Editing an antibody against a DUF1858 domain-containing protein

The target is a DUF1858 domain-containing protein from Lactobacillales.

Target sequence: MIQIKATTSVYDLVQAYPEIREIMVGIGFTKIAEPGMLNSVGRFVDLTKGARLMGIPFSTIQEAFAQAGYEVITDDK

Starting antibody Fv, with VH and VL each numbered sequentially: VH: EVQLEQSGAELMKPGASVKISCKATGYTITYYFVEWIKQRPGHSLEWIGEIFPVFGQLYYNEKVKGKVTFTADASSNTAYMQLSSLTSEDSAVYYCARDKSGIDYWGQGTTLTVSS VL: DIELTQSPATLSVTPGDSVSLSCRASQSEFDIIHWYQQKSHESPRLLIKYAKTLESGIPSRFSGSGSGTDFTLSINSVETEDFGVYFCQQEYKTPSTFGGGTKLDIK

Predicted starting complex, target first:
Amino acid sequence: MIQIKATTSVYDLVQAYPEIREIMVGIGFTKIAEPGMLNSVGRFVDLTKGARLMGIPFSTIQEAFAQAGYEVITDDK
Amino acid sequence: EVQLEQSGAELMKPGASVKISCKATGYTITYYFVEWIKQRPGHSLEWIGEIFPVFGQLYYNEKVKGKVTFTADASSNTAYMQLSSLTSEDSAVYYCARDKSGIDYWGQGTTLTVSS
Amino acid sequence: DIELTQSPATLSVTPGDSVSLSCRASQSEFDIIHWYQQKSHESPRLLIKYAKTLESGIPSRFSGSGSGTDFTLSINSVETEDFGVYFCQQEYKTPSTFGGGTKLDIK
């Protein structure tokens, strides 16, 4: 699985892995996933903050990302 | 240099309302959660809630619902918390704080004393 | 709400001792647990984020470990400036909650 940090901005995640945008839409991150929002708000919001903003459990993000081949990690390297 | 400067200590009567300000310098509050935290003497930290200014999105702890109101003013880079219907149980130090990856910057605190 | 239980409530040590402070969460969660230090008459200061990551500017004698429900803050060779109260916080579920604190006192 591809490891991604929970602290990476949503903008940077989508830049590195474009399919993440569609995963985000699928779990309810529709507002932040819009191109204008992604380029602005998305630079300051990571997956943990996004979960709080959308009112969804972080486990929903973990499960959806894992199903697509991404492991969300908290360890800093 | 990131700083959060809070308004000064308040001495209030029961039943009154008070508004605590939290002015940020060194960054723009628009894209960060602003946290509000209460600490009564001899007690732990209590999370009151938060505001995400760009969306105007609010979350209040159920324990304080109806007691507090959060606002933010982008033009002055300042967040506010209003407490209403004050009682002696509202006597505490109140912190505003920035939440990035954890709460990395805290205001100096505002002491509120509610006495009859 | 996720309850965080810190132990011990007070820990008395001599400078130079190594110590471990415990934070136990009521639910097994992703490691969105942060540690703060609060000295007398000061605002809290972030020490450790996401259970294990040292915040910039924090001395390397501080470290975090654990996962799931059991988390530990360790201080290797306590210095006089380290005395104060330590809090853990979870941001996994709203409302965010803090532990009751561990007071680190001089023996």

All structures and outcomes here come from computed predictions, not from measurements of binding.

Step 1. VH Y32F/F33I is predicted to be very harmful relative to the starting design, which remains the reference. Both edits lie in CDR-H1. VH F32 rests against target F44 just as the tyrosine does. The larger change is at VH 33, where phenylalanine lies against target K49, R52 and L53, but isoleucine only grazes K49. A flat ring can cover the long aliphatic stems of lysine and arginine, so its loss is the likelier cause.

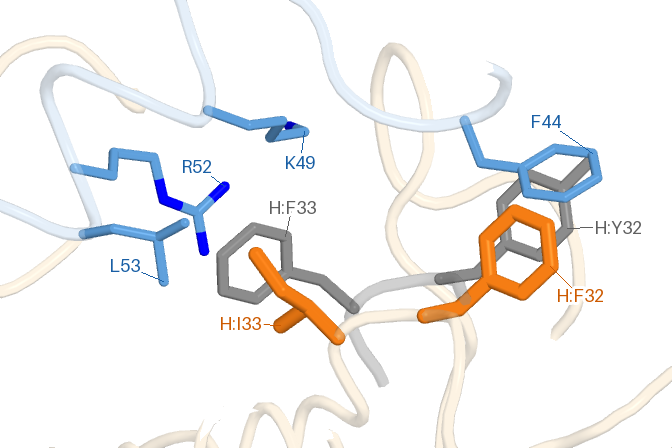
VH Y32F/F33I near target F44, K49, R52 and L53, with old side chains in gray, new ones in orange and target residues in blue. Each close-up shows one of several predicted models, with close polar atoms joined by dashes; only those that persist from model to model count as bonds in the text.

Step 2. With VL I32Y/E91Y, predicted affinity is much lower, and the reference stands. In CDR-L1, VL Y32 keeps the isoleucine's contact with target T48 and also reaches F58 and T74, while VL F30 loses T74. In CDR-L3, VL Y91 still touches target R52 but cannot form the glutamate's salt bridge. The added packing may be poor compensation for that charge pair, although the tyrosine at VL 32 could also be at fault.

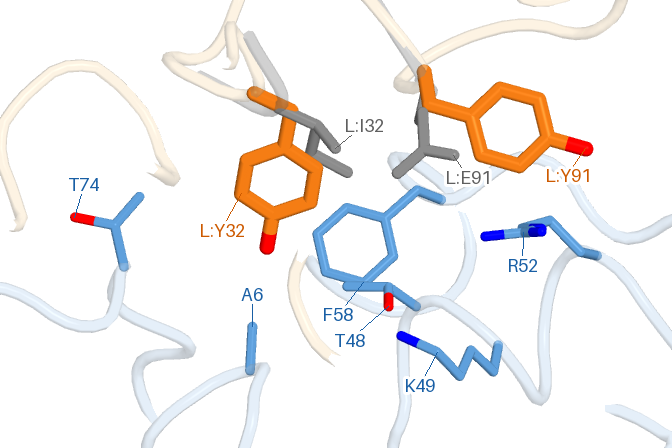
VL I32Y/E91Y with target T48, K49, R52, F58 and T74.

Step 3. VH K100H with VL Y50F is predicted to be harmless but brings no gain, so neither edit is kept. VH K100, in CDR-H3, hydrogen-bonds through its backbone to target K49, whereas the histidine makes only marginal contact. In CDR-L2, VL F50 preserves the ring's packing against target T7, T48 and T74 but lacks the hydroxyl that bonds to T48. Neither hydrogen bond appears essential.

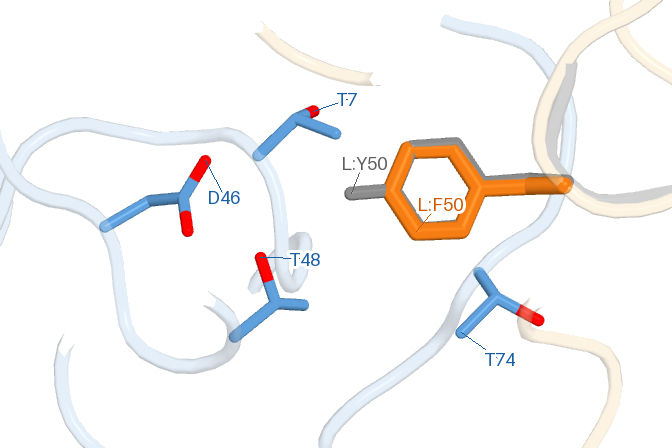
VL Y50F with target T7, D46, T48 and T74.

Step 4. VH F55G/K100Y is far less likely to bind, by the model, and is set aside. In CDR-H2, VH F55 covers a mostly hydrophobic patch of target K31, I32, M37, V41 and L53; glycine makes no lasting contact. VH Y100 bonds to the backbone of target T7 and S9 and lies against F44, V45 and D46. The pose shifts, however, and VH E35 and D99 lose their salt bridges to target R52, while VH Q57 loses its bond to the target L53 backbone. Either edit could drive this movement, and the new contacts seem not to repay its cost.

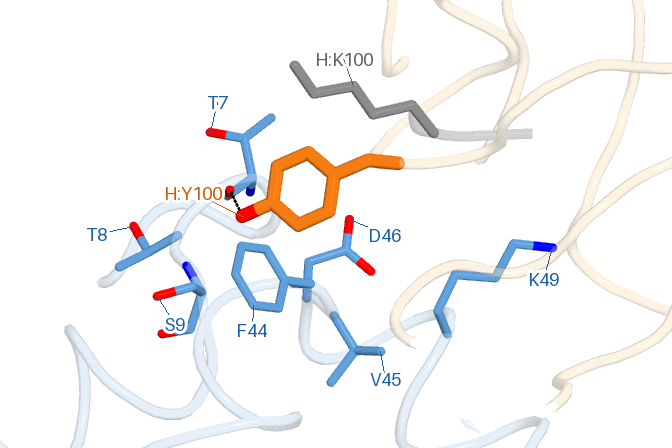
VH K100Y with target T7, S9, F44, V45, D46 and K49.

Step 5. Predicted affinity is lower for VH F33L/S101H, leaving the reference unchanged. VH L33 retains target K49 but gives up R52 and L53, and VH F52 loses target V41. In CDR-H3, histidine turns the serine's faint contacts into packing against target T7 and a hydrogen bond to D46. As in step 1, an aliphatic side chain covers less than the VH F33 ring, which probably outweighs the added bond.

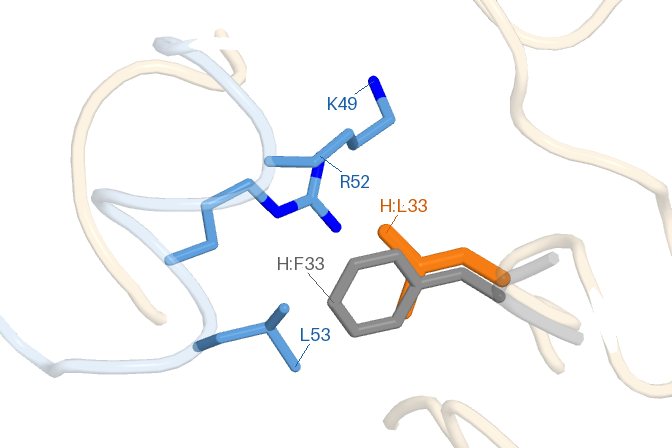
VH F33L with target K49, R52 and L53.

Step 6. VH S101E with VL T94Q is predicted to be helpful, and this design becomes the reference. In CDR-L3, VL T94 has no consistent contact, but the longer glutamine reaches target R52. VH E101 settles against target T7, though it also brings a negative charge close to target D46, and VH Q57 loses its bond to the target L53 backbone. The extra packing may outweigh these drawbacks, but the gain cannot be assigned to either edit alone.

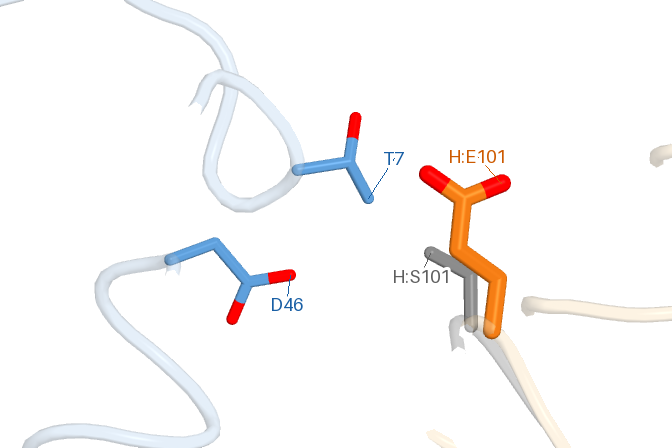
VH S101E with target T7 and D46.

Step 7. The model makes VH F33L with VL F30L much less likely to bind, and the pair is dropped. In the reference, VH F33 covers target K49, R52 and L53, while VL F30, in CDR-L1, spans target F58, Q62, V72, I73 and T74. The edited complex has no reliable structure, so its contacts cannot be read. VH F33L also features in the loss at step 5, which makes it a suspect without clearing the VL edit.

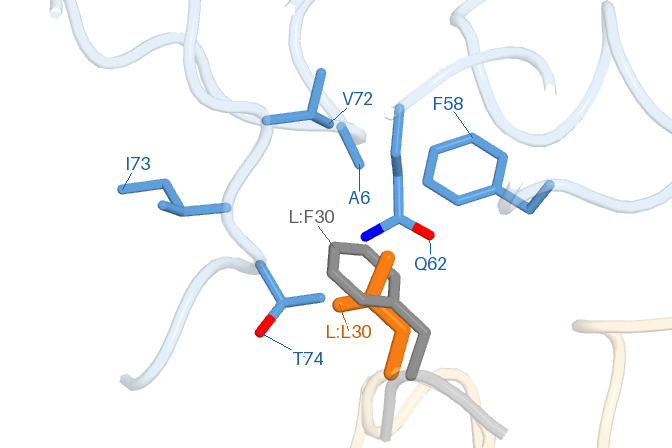
VL F30L with target F58, Q62, V72, I73 and T74.

Step 8. VL F30H/K52R leaves predicted affinity about the same and is not carried forward. VL H30 trades the phenylalanine's broad footprint for target S59 alone. In CDR-L2, VL R52 forms a salt bridge with target D75, which the lysine scarcely reaches. Elsewhere, VL Y92 gains target P57 and a hydrogen bond to S59, VH Q57 recovers its bond to target L53, and VL I32 loses target T48. Either the gains offset the losses or the VL F30 ring matters less than its footprint suggests.

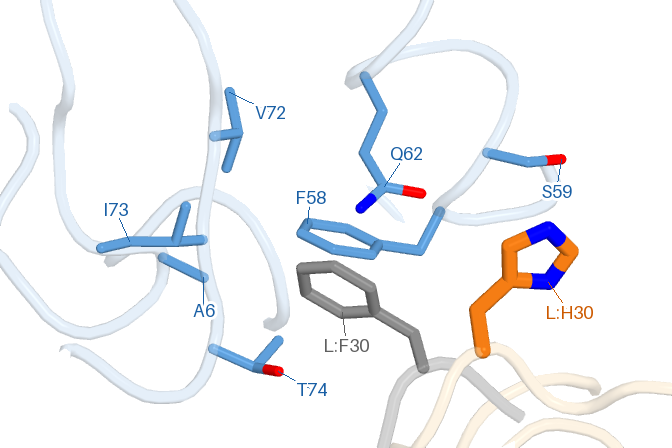
VL F30H with target F58, S59, Q62, V72, I73 and T74.

Step 9. VH Y31S with VL Q94S is predicted to be strongly harmful, so the reference holds. VH Y31, in CDR-H1, lies against target V41 and F44, and VL Q94 lies against target R52. Serine is probably too short to replace either. The model cannot place this variant with confidence, however, so that explanation rests on the old contacts alone.

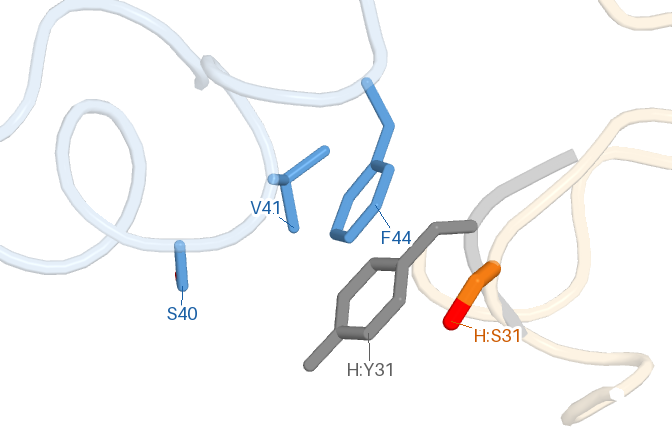
VH Y31S with target S40, V41 and F44.

Step 10. Predicted affinity is higher for VH F55L/Q57N with VL Y92E, and all these edits enter the reference. In CDR-H2, VH L55 keeps target L53 but relinquishes K31, M37 and V41, while the shorter amide of VH N57 restores a hydrogen bond to the target L53 backbone. In CDR-L3, VL E92 retains the tyrosine's packing against target F58 and adds hydrogen bonds to the backbone of F58 and S59 and to the S59 side chain. VL Y50 also regains target T74. Target F58 and S59 lie at the start of a helix, where free backbone NH groups suit a carboxylate. These polar contacts plausibly explain the gain, though no edit is tested alone.

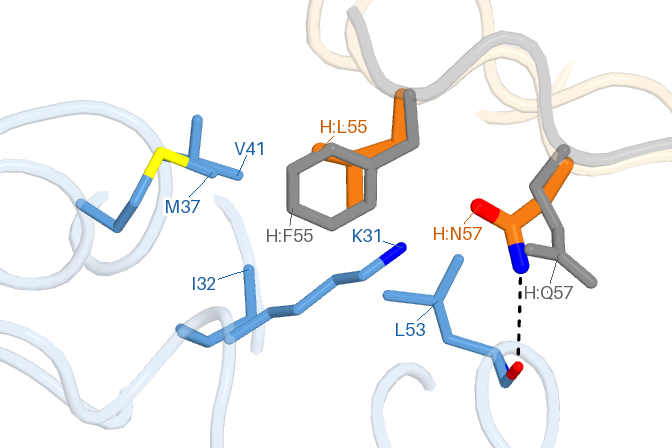
VH F55L/Q57N with target K31, I32, M37, V41 and L53.

Step 11. VH Y31V with VL E91Y is less likely to bind, according to the model, and is not kept. VH V31 still touches target F44 but no longer V41. VL Y91 again replaces a salt bridge to target R52 with packing alone. VL F30 also leaves target V72, I73 and T74 for S59, and VH L55 picks up target I32. The echo of step 2 suggests that VL 91 needs its charge, although the smaller side chain at VH 31 may contribute.

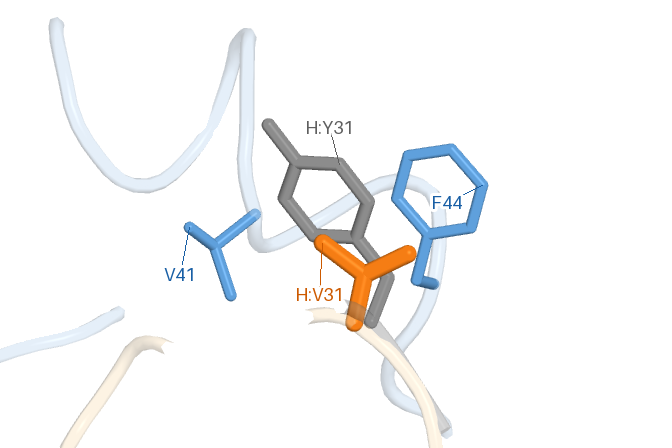
VH Y31V with target V41 and F44.

Step 12. Combining VH F33V with VL F30Y/Y50G gives much lower predicted affinity, and the reference stays. VH V33 holds only target L53, losing K49 and R52, and VL G50 abandons target T7 and T74. VL Y30 keeps target F58 and Q62 and bonds to Q62 and the S59 backbone, but leaves V72, I73 and T74. The binder also moves: VH Y31 loses target F44, VH E101 loses target T7, and VH L55 slides from target L53 to K31 and I32. Removing the rings at VH 33 and VL 50 probably takes away supports for the original pose.

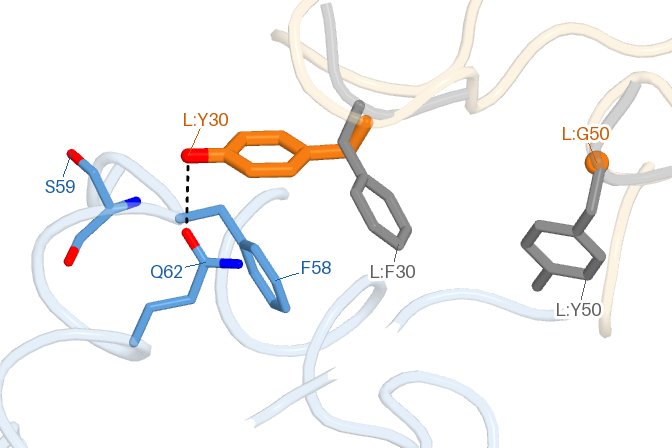
VL F30Y/Y50G with target F58, S59 and Q62, the old binder laid onto the new pose.

Step 13. VH F33W with VL Q94H is predicted to be very harmful and is discarded. Both original side chains touch target R52, and VH F33 also meets target K49 and L53. No dependable structure emerges for the variant. Tryptophan may be too bulky here, or histidine may be a poor neighbor for the arginine. Either way, keeping a ring at VH 33 does not by itself protect this design.

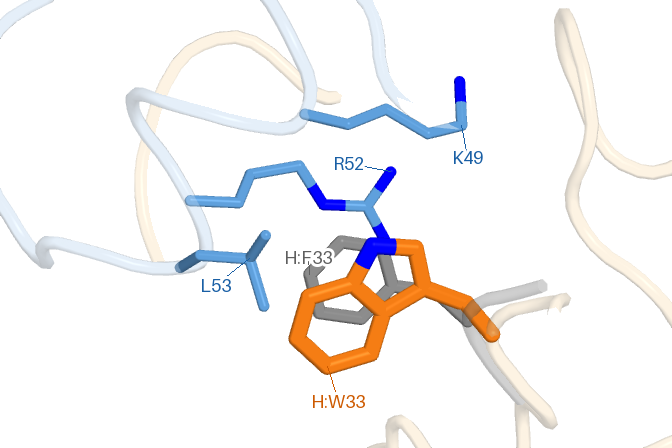
VH F33W with target K49, R52 and L53.

Step 14. For VH Y31F/L55I/D99S, predicted affinity falls sharply, so the reference is retained. In the reference, VH Y31 meets target V41 and F44, VH L55 meets target L53, and VH D99, in CDR-H3, forms a salt bridge with target R52. The new pose is too uncertain to interpret. Removing the aspartate's charge is the most drastic chemical change and a reasonable suspect, but the lost hydroxyl at VH 31 or the altered branching at VH 55 could also matter.

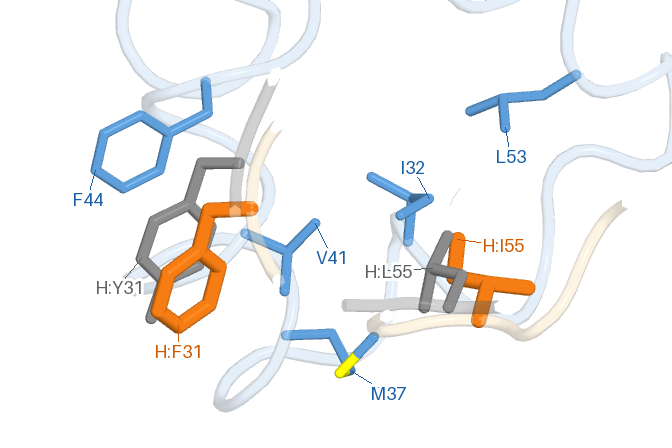
VH Y31F/L55I with target I32, M37, V41, F44 and L53.

Step 15. VH V34T with VL F30W is predicted to be harmful and is left behind. VH 34, in CDR-H1, makes no sustained target contact with either side chain. VL W30 touches target F58, S59 and Q62 but loses V72, I73 and T74. VL E92 also loses its hydrogen bonds to the target F58 backbone, and VL Y50 loses target T74. The large indole may disturb its neighbors, though an indirect effect of the VH edit remains possible.

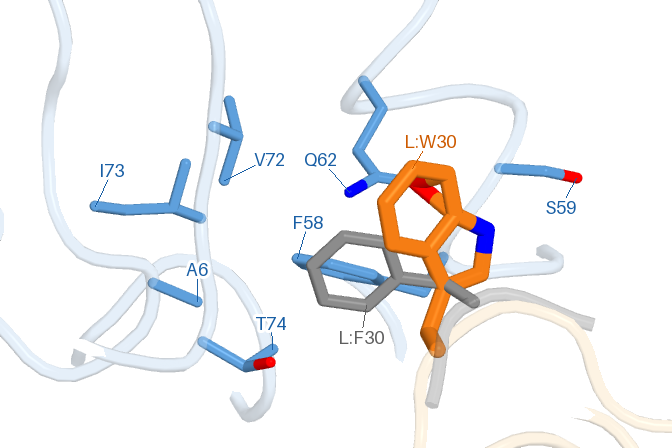
VL F30W with target F58, S59, Q62, V72, I73 and T74.

Step 16. VL F30T/S96L is more likely to bind, by the model, and becomes the reference. VL T30 gives up target V72, I73 and T74 and sits against F58, S59 and Q62. In CDR-L3, VL L96 just brushes target R52, where serine has no stable contact. VL E92 loses its packing and side-chain bond to target F58 but keeps the bond between their backbones. The contacts do not readily explain the improvement. Threonine touches the same target residues as tryptophan in step 15, so its compactness may help, or the leucine may be responsible.

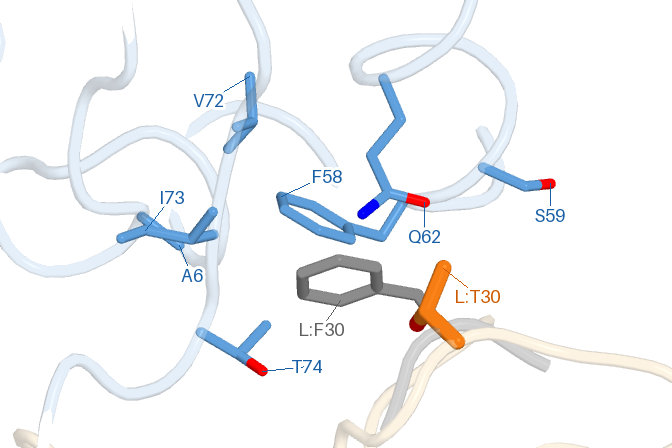
VL F30T with target F58, S59, Q62, V72, I73 and T74.

The best design overall is that of step 16, which carries VH F55L/Q57N/S101E and VL F30T/Y92E/T94Q/S96L. Its predicted affinity is much higher than that of the starting design, and its interface is modelled with confidence.

Final sequence: VH: EVQLEQSGAELMKPGASVKISCKATGYTITYYFVEWIKQRPGHSLEWIGEIFPVLGNLYYNEKVKGKVTFTADASSNTAYMQLSSLTSEDSAVYYCARDKEGIDYWGQGTTLTVSS VL: DIELTQSPATLSVTPGDSVSLSCRASQSETDIIHWYQQKSHESPRLLIKYAKTLESGIPSRFSGSGSGTDFTLSINSVETEDFGVYFCQQEEKQPLTFGGGTKLDIK

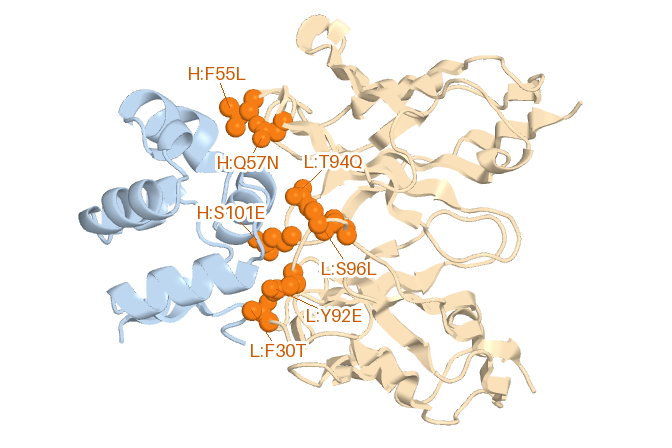
The whole final complex, with the target in pale blue, the binder in pale orange and side chains that differ from the start as orange spheres.

The predictions favor a binder that surrounds target K49 and R52 with acids and covers their stems with a ring. VH E35, E50 and D99 and VL E91 supply the charges, VH F33 supplies the ring, and VL Q94 adds packing and a bond to the target R52 backbone. Beside this center, the model favors aromatic side chains at VH 31, 32 and 52 against target V41, F44 and V45, and at VL 50 against target T7 and T74, where the hydroxyl seems optional.

Toward the edges, the favored design uses leucine at VH 55 and asparagine at VH 57 for target L53, glutamate at VH 101 against target T7, and glutamate at VL 92 for hydrogen bonds to target F58 and S59. A compact threonine suffices at VL 30.

The predictions argue against replacing VH F33, removing the charge from VL E91 or VH D99, shrinking VH Y31, placing glycine at VH 55 or VL 50, and putting tryptophan at VL 30. Each caution comes from combined edits, so the firmest are those that recur, above all at VH 33.